Design review of a minibinder against a tRNA methyltransferase

The binder covered an exposed strand edge, with its neighbouring helices and loops, on the tRNA (guanine-N(7)-)-methyltransferase of an Actinomycetota bacterium. All structures and outcomes here were computed, not measured.

Target sequence: MRAPAYPPGMPRRIRTFHARHGRLSSARIEAIERIVPEMTIHEIAEPVDLRLVFPERKVVIDFGCGMGHHTLALAAEGFAVLAIDVHTAGIARIASYAHEHNLSNVRVYLGDGQDVLDSLSDSSVDEVHVLFPDPWPKPRYHKRRLIHPEFLESVHRVLVAQGIMLIVTDDDSYASHISTVLKTKSDFAVNDAHKSTHVTRYHRRAESLGNTIHRFTLTALKD

Starting binder, 65 residues: MSRYERILQRFRSHPLIESARERRVRDIVVVMVRLKSENGGSPIVFIEMNPSFLDRAEEFLDELR

Modelled complex:
């Protein structure tokens, strides 16, 4: 648990929660079926589908929420926020903060975010935010990058018409990769794919290292 | 008692937790954890409880204050 990288063989990719949804080893399936009674997909979809819980709020997913600073800022602005990560420290911090301050408009999910996307209804989310996804800079690990066509398809499905996907990275190579992937997607309009050399208070450390902030704002085009 | 059952018992006995209810969708198991709240708006935490996440579930319990 001290190293962030998965074992080499068949690692579970944090940023690419696809492919393994609905598939577990036989031993894992047996353990689950022996311990937990079967439930319908509607039960899990309802708990994570914040539109059903907060019909008066815009719904935002903070995908890979980290330590939760962005989640809590969105919640303070009045959004209904579902924060998702595989790392416990941020999830626990958000949960503790929400408890202490009686925040009802935040829900957190410790687990594979693809399982969340697969359980959500079509057109149920107003925005999906992916801030600073792991860049996996070595070429042999680029297939671990979260931003790829299947992930974009999953996000597109859950977004409302004209819903927003926001992607931010400070890795130049990953920004080039994202640009390339977006050129093949006609179901998103790219509103502003730009680099920023200006310092913001949220990204001071990235800029002090000389990194450029790349921001991609995408609008879901739906029939 | 299995490791899974011991972890679930920890959720159900935790001082900050009001309830912990198992949910299953297809091949995944999620525990829906409702934290205690004085204003009726209880925070909800979902934790995947498949075998690869049991370490993380325990870490969450250790970190929750």

The binder's third strand paired with the backbone of target V108 and L110. Its second helix lay against target T88, A92 and A95, while its first helix and first two strands reached target V36, M39 and Y109. Each mutant carried one swap in the binder and was compared with the best design so far, from which it was made.

S37T was predicted to hinder binding. The loop serine had hydrogen-bonded to target N102, which threonine only grazed in a shifted pose. Threonine keeps the hydroxyl, so its added methyl may have spoiled the bond's geometry.

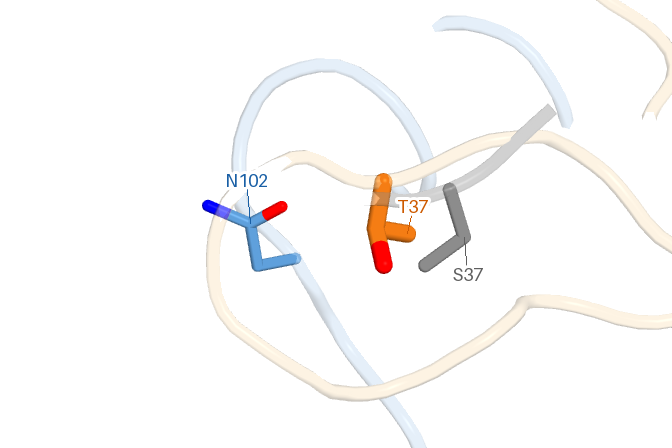
S37T beside target N102, with the old side chain gray, the new one orange and target residues blue. These views use one predicted model apiece and draw its polar contacts as dashes; the discussion ignores those that don't recur across predictions.

Of the starting design and the R24E mutant, the better predicted binder was the starting design, by far. The first-strand arginine had rested against target M39, and the mutant could not be placed reliably. Repulsion from nearby target E33 and E38 is a plausible cause.

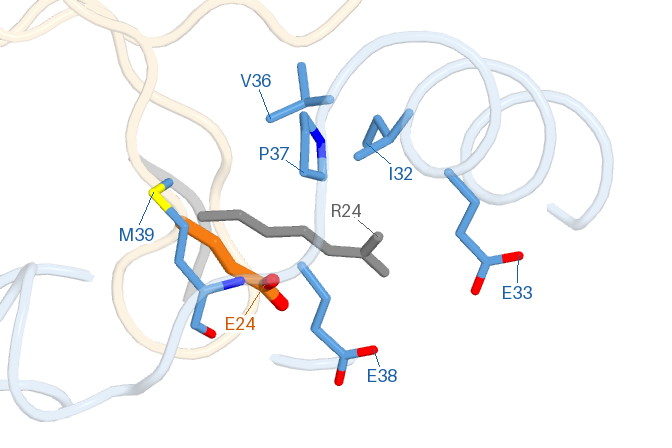
R24E laid onto the earlier pose, with target E33, V36, E38 and M39.

Predicted binding after F46Y was far stronger. This third-strand residue kept its backbone bonds to target V108 and L110 and its packing against R107 and Y109. Tyrosine added a hydrogen bond to target R107 and touched L82 in place of P47 and V48. The pose shifted, bringing binder Y4 onto target M39 and pairing binder R24's backbone with target E43. Adding a polar bond while keeping the ring probably explained the gain, and F46Y was carried forward.

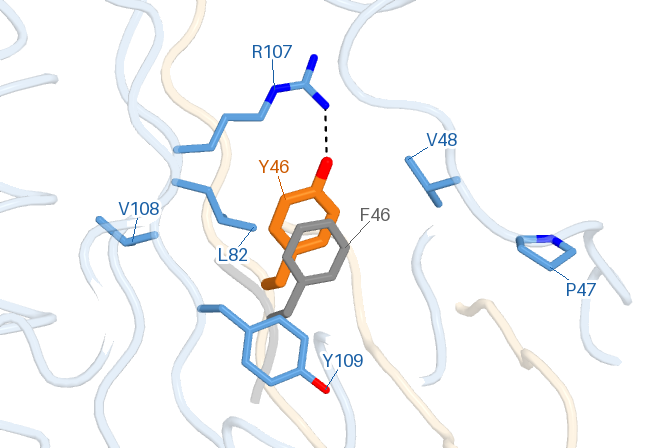
F46Y among target P47, V48, L82, R107, V108 and Y109.

E48R was predicted to hinder binding severely, leaving no dependable pose. The third-strand glutamate had formed a salt bridge with target R28 and hydrogen bonds to target Y109 and the D112 backbone. Although target D115 carried a like charge close by, reversing the binder's charge probably sacrificed more than it relieved.

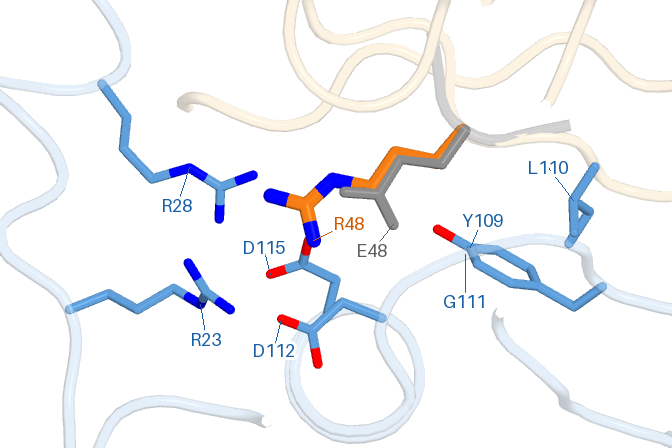
E48R laid onto the earlier pose, with target R28, Y109, D112 and D115.

Between V29E and the best design so far, the prediction strongly favored the existing design. The second-strand valine had nestled against target I32 and M39, whereas the mutant had no reliable placement. Burying a charge against those nonpolar side chains was probably too costly.

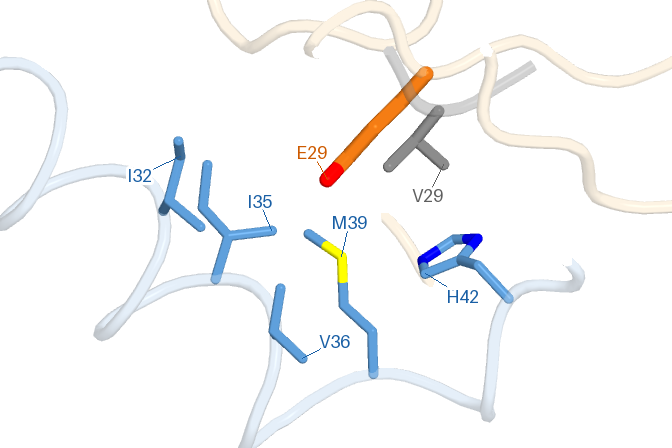
V29E near target I32, I35, V36, M39 and H42.

Modelled binding after L35N was far weaker, and the pose became uncertain. Leucine, on the second strand, had covered target A95. An alanine side chain offers an amide no hydrogen-bond partner, which may explain the loss.

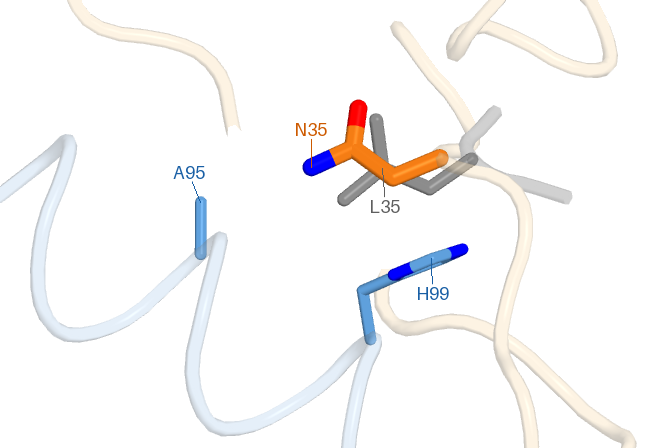
L35N laid onto the earlier pose, beside target A95 and H99.

M1N greatly hindered predicted binding. Neither residue made a lasting target contact from the binder's N-terminus, so local contacts did not explain the result. The pose shifted, however, and binder R24 lost its backbone bonds to target E43 and A45.

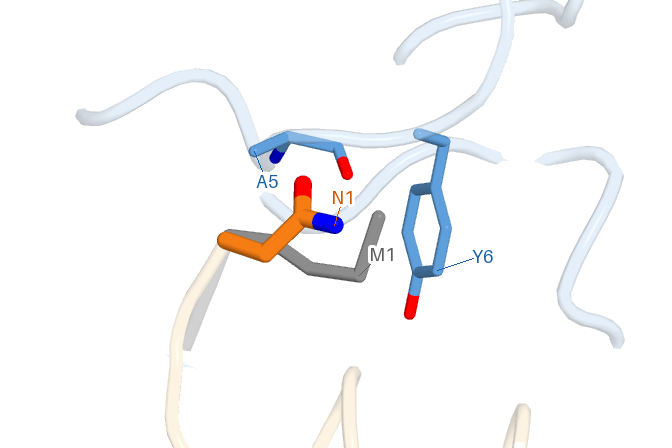
M1N near target A5 and Y6, with the old binder laid onto the new pose.

Of L35E and the best design so far, the latter was expected to bind much better. Replacing the leucine over target A95 again left no trustworthy pose. A neutral amide and an acid fared alike, suggesting that lost hydrophobic packing mattered more than charge.

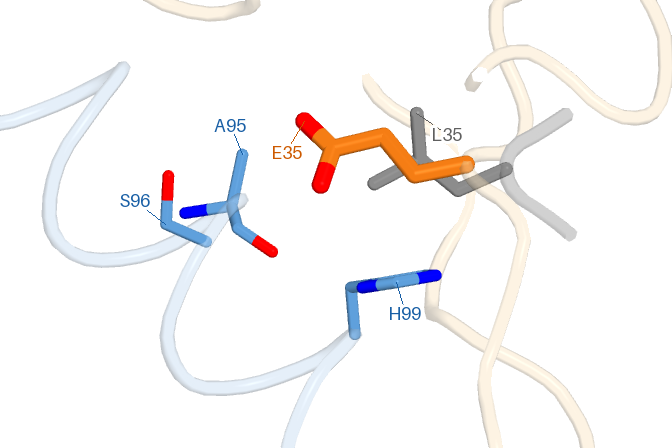
L35E laid onto the earlier pose, beside target A95, S96 and H99.

Computed binding after R56M was far weaker, with no settled placement. The second-helix arginine had hydrogen-bonded to the backbone of target V86 and lain against target T88 and L110. Methionine can mimic arginine's nonpolar stem but cannot donate that bond, a likely reason for the loss.

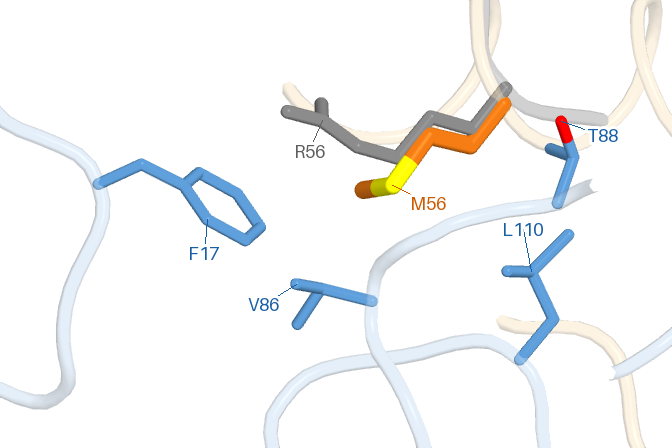
R56M laid onto the earlier pose, with target F17, V86, T88 and L110.

F53L was predicted to hinder binding greatly. The second-helix phenylalanine had spanned target V86, G111 and D112, while leucine touched target F17 instead. Binder D27 also lost its salt bridge to target R28. The broad, flat ring may have fitted those target loops better.

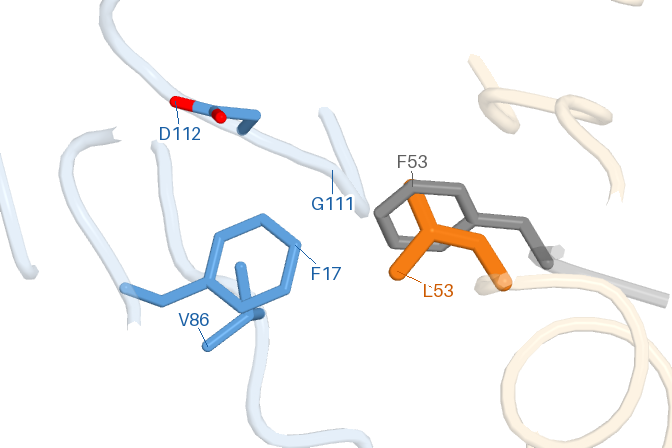
F53L among target F17, V86, G111 and D112.

Compared with R24H, the best design so far remained the better predicted binder. Arginine had touched target H42 and paired its backbone with target E43 and A45. Histidine held no consistent contact, and the pose moved. Together with R24E, this suggested a preference for a long, positive side chain.

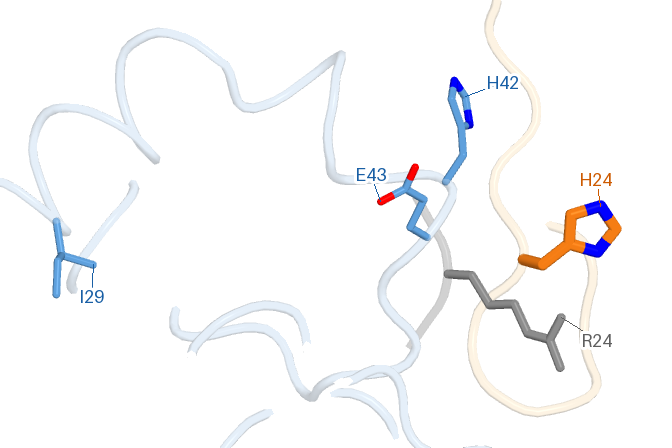
R24H near target I29, H42 and E43.

Predicted binding after E5I was weaker. The first-helix swap removed a like-charge pairing with target E38 and added packing against target V36, and new salt bridges appeared elsewhere. However, binder D27 lost its bridge to target R28, and binder Y46 left target L82. Those losses may have outweighed the attractive local change.

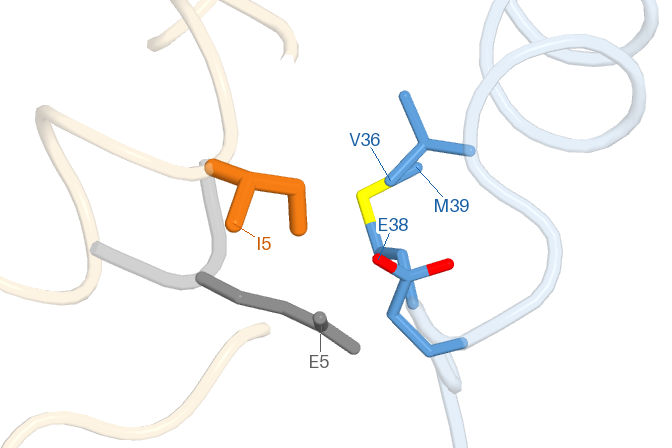
E5I beside target V36, E38 and M39.

N50K hindered modelled binding. The loop asparagine had only brushed target R28 and I32, whereas lysine formed a salt bridge with target D115. The pose shifted, separating binder Y4 from target M39 and breaking binder R24's backbone bond to target E43. The new bridge apparently did not compensate.

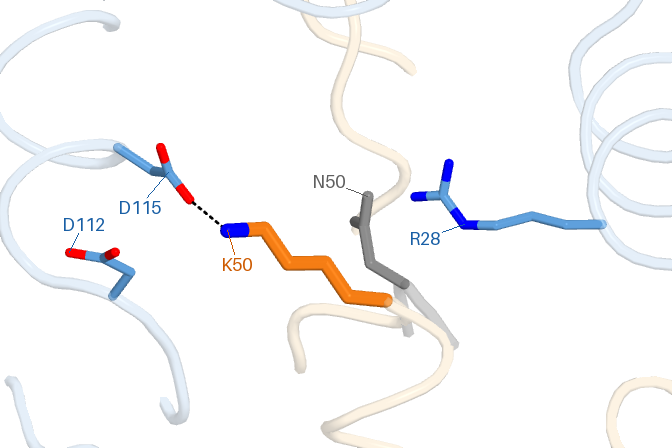
N50K near target R28, D112 and D115, with the old binder laid onto the new pose.

Of Y4W and the best design so far, the better predicted binder was the mutant. Both rings lay against target V36 and M39 from the first helix. Elsewhere, binder R24 gained packing with target I29 and I41, and binder M49 with target I32, although polar bonds to target E43, R28 and N102 were lost. The larger ring may have seated the binder better on this nonpolar patch. Y4W was carried forward alongside F46Y.

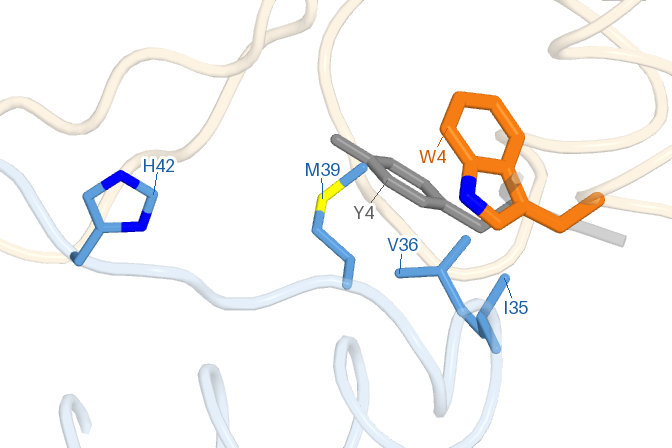
Y4W against target I35, V36, M39 and H42.

Binding after N50W was expected to be weaker. The loop asparagine now barely reached target I35. Tryptophan leaned on target R28, but the recently gained packing with target I29 and I32 disappeared. As with lysine, a larger residue here seemed to gain one contact at the expense of others.

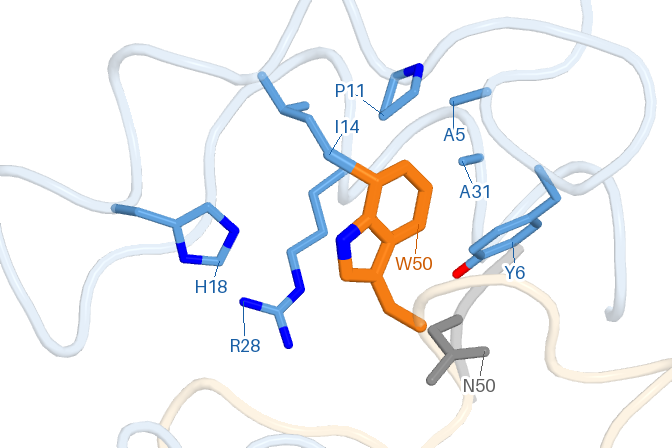
N50W with nearby target residues including I14, H18, R28 and A31.

S52K sharply hindered predicted binding. The second-helix serine had no persistent target contact, and lysine made a salt bridge to target D112. Packing was also gained elsewhere, but binder R24 lost its backbone bond to target A45. These contacts did not readily explain so large a drop.

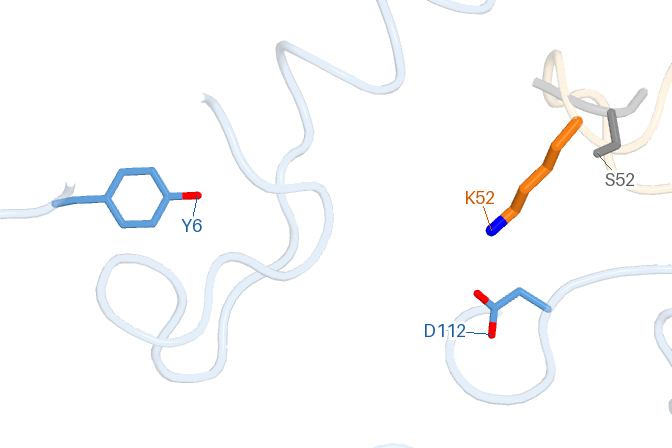
S52K near target Y6 and D112.

Between K36E and the best design so far, the existing design was much the better predicted binder. The loop lysine had hydrogen-bonded through its backbone to target H99, and the mutant's placement was unresolved. Glutamate has the same backbone, so that contact alone did not explain the loss.

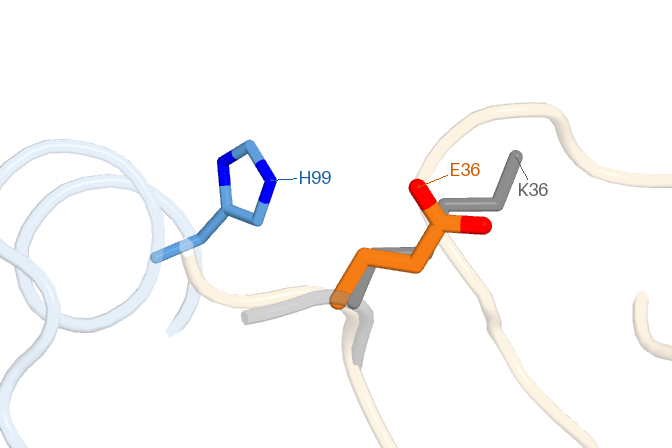
K36E laid onto the earlier pose, beside target H99.

The best design overall was Y4W/F46Y, which had a confidently modelled interface and far stronger predicted binding than the start.

Final sequence: MSRWERILQRFRSHPLIESARERRVRDIVVVMVRLKSENGGSPIVYIEMNPSFLDRAEEFLDELR

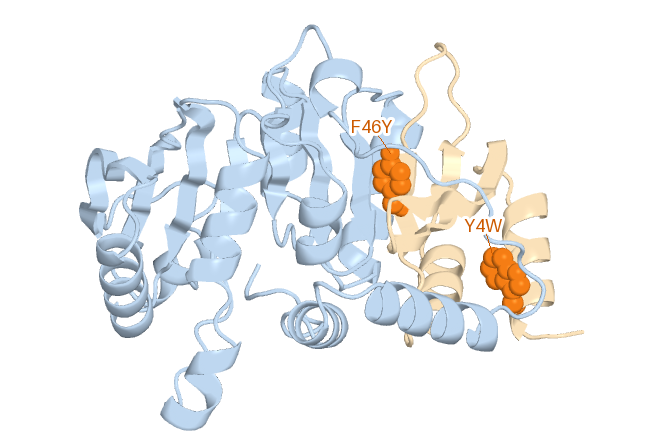
The final complex, with the target pale blue, the binder pale orange and the side chains of binder W4 and Y46 as orange spheres.

The predictions favored a binder strand paired with target V108 and L110, carrying tyrosine at position 46 to bond with target R107 and glutamate at 48 to meet target R28 and Y109. Around it, they favored tryptophan at binder position 4 over target V36 and M39, nonpolar side chains at binder positions 29 and 35, an aromatic ring at 53, and arginines at 24 and 56. They also favored retaining binder M1, E5, K36, S37, N50 and S52 over the alternatives tried. They disfavored polar groups at the hydrophobic contacts, charge reversals at binder positions 24, 36 and 48, and larger side chains at 50 and 52, where new contacts came with the loss of existing packing or backbone pairing.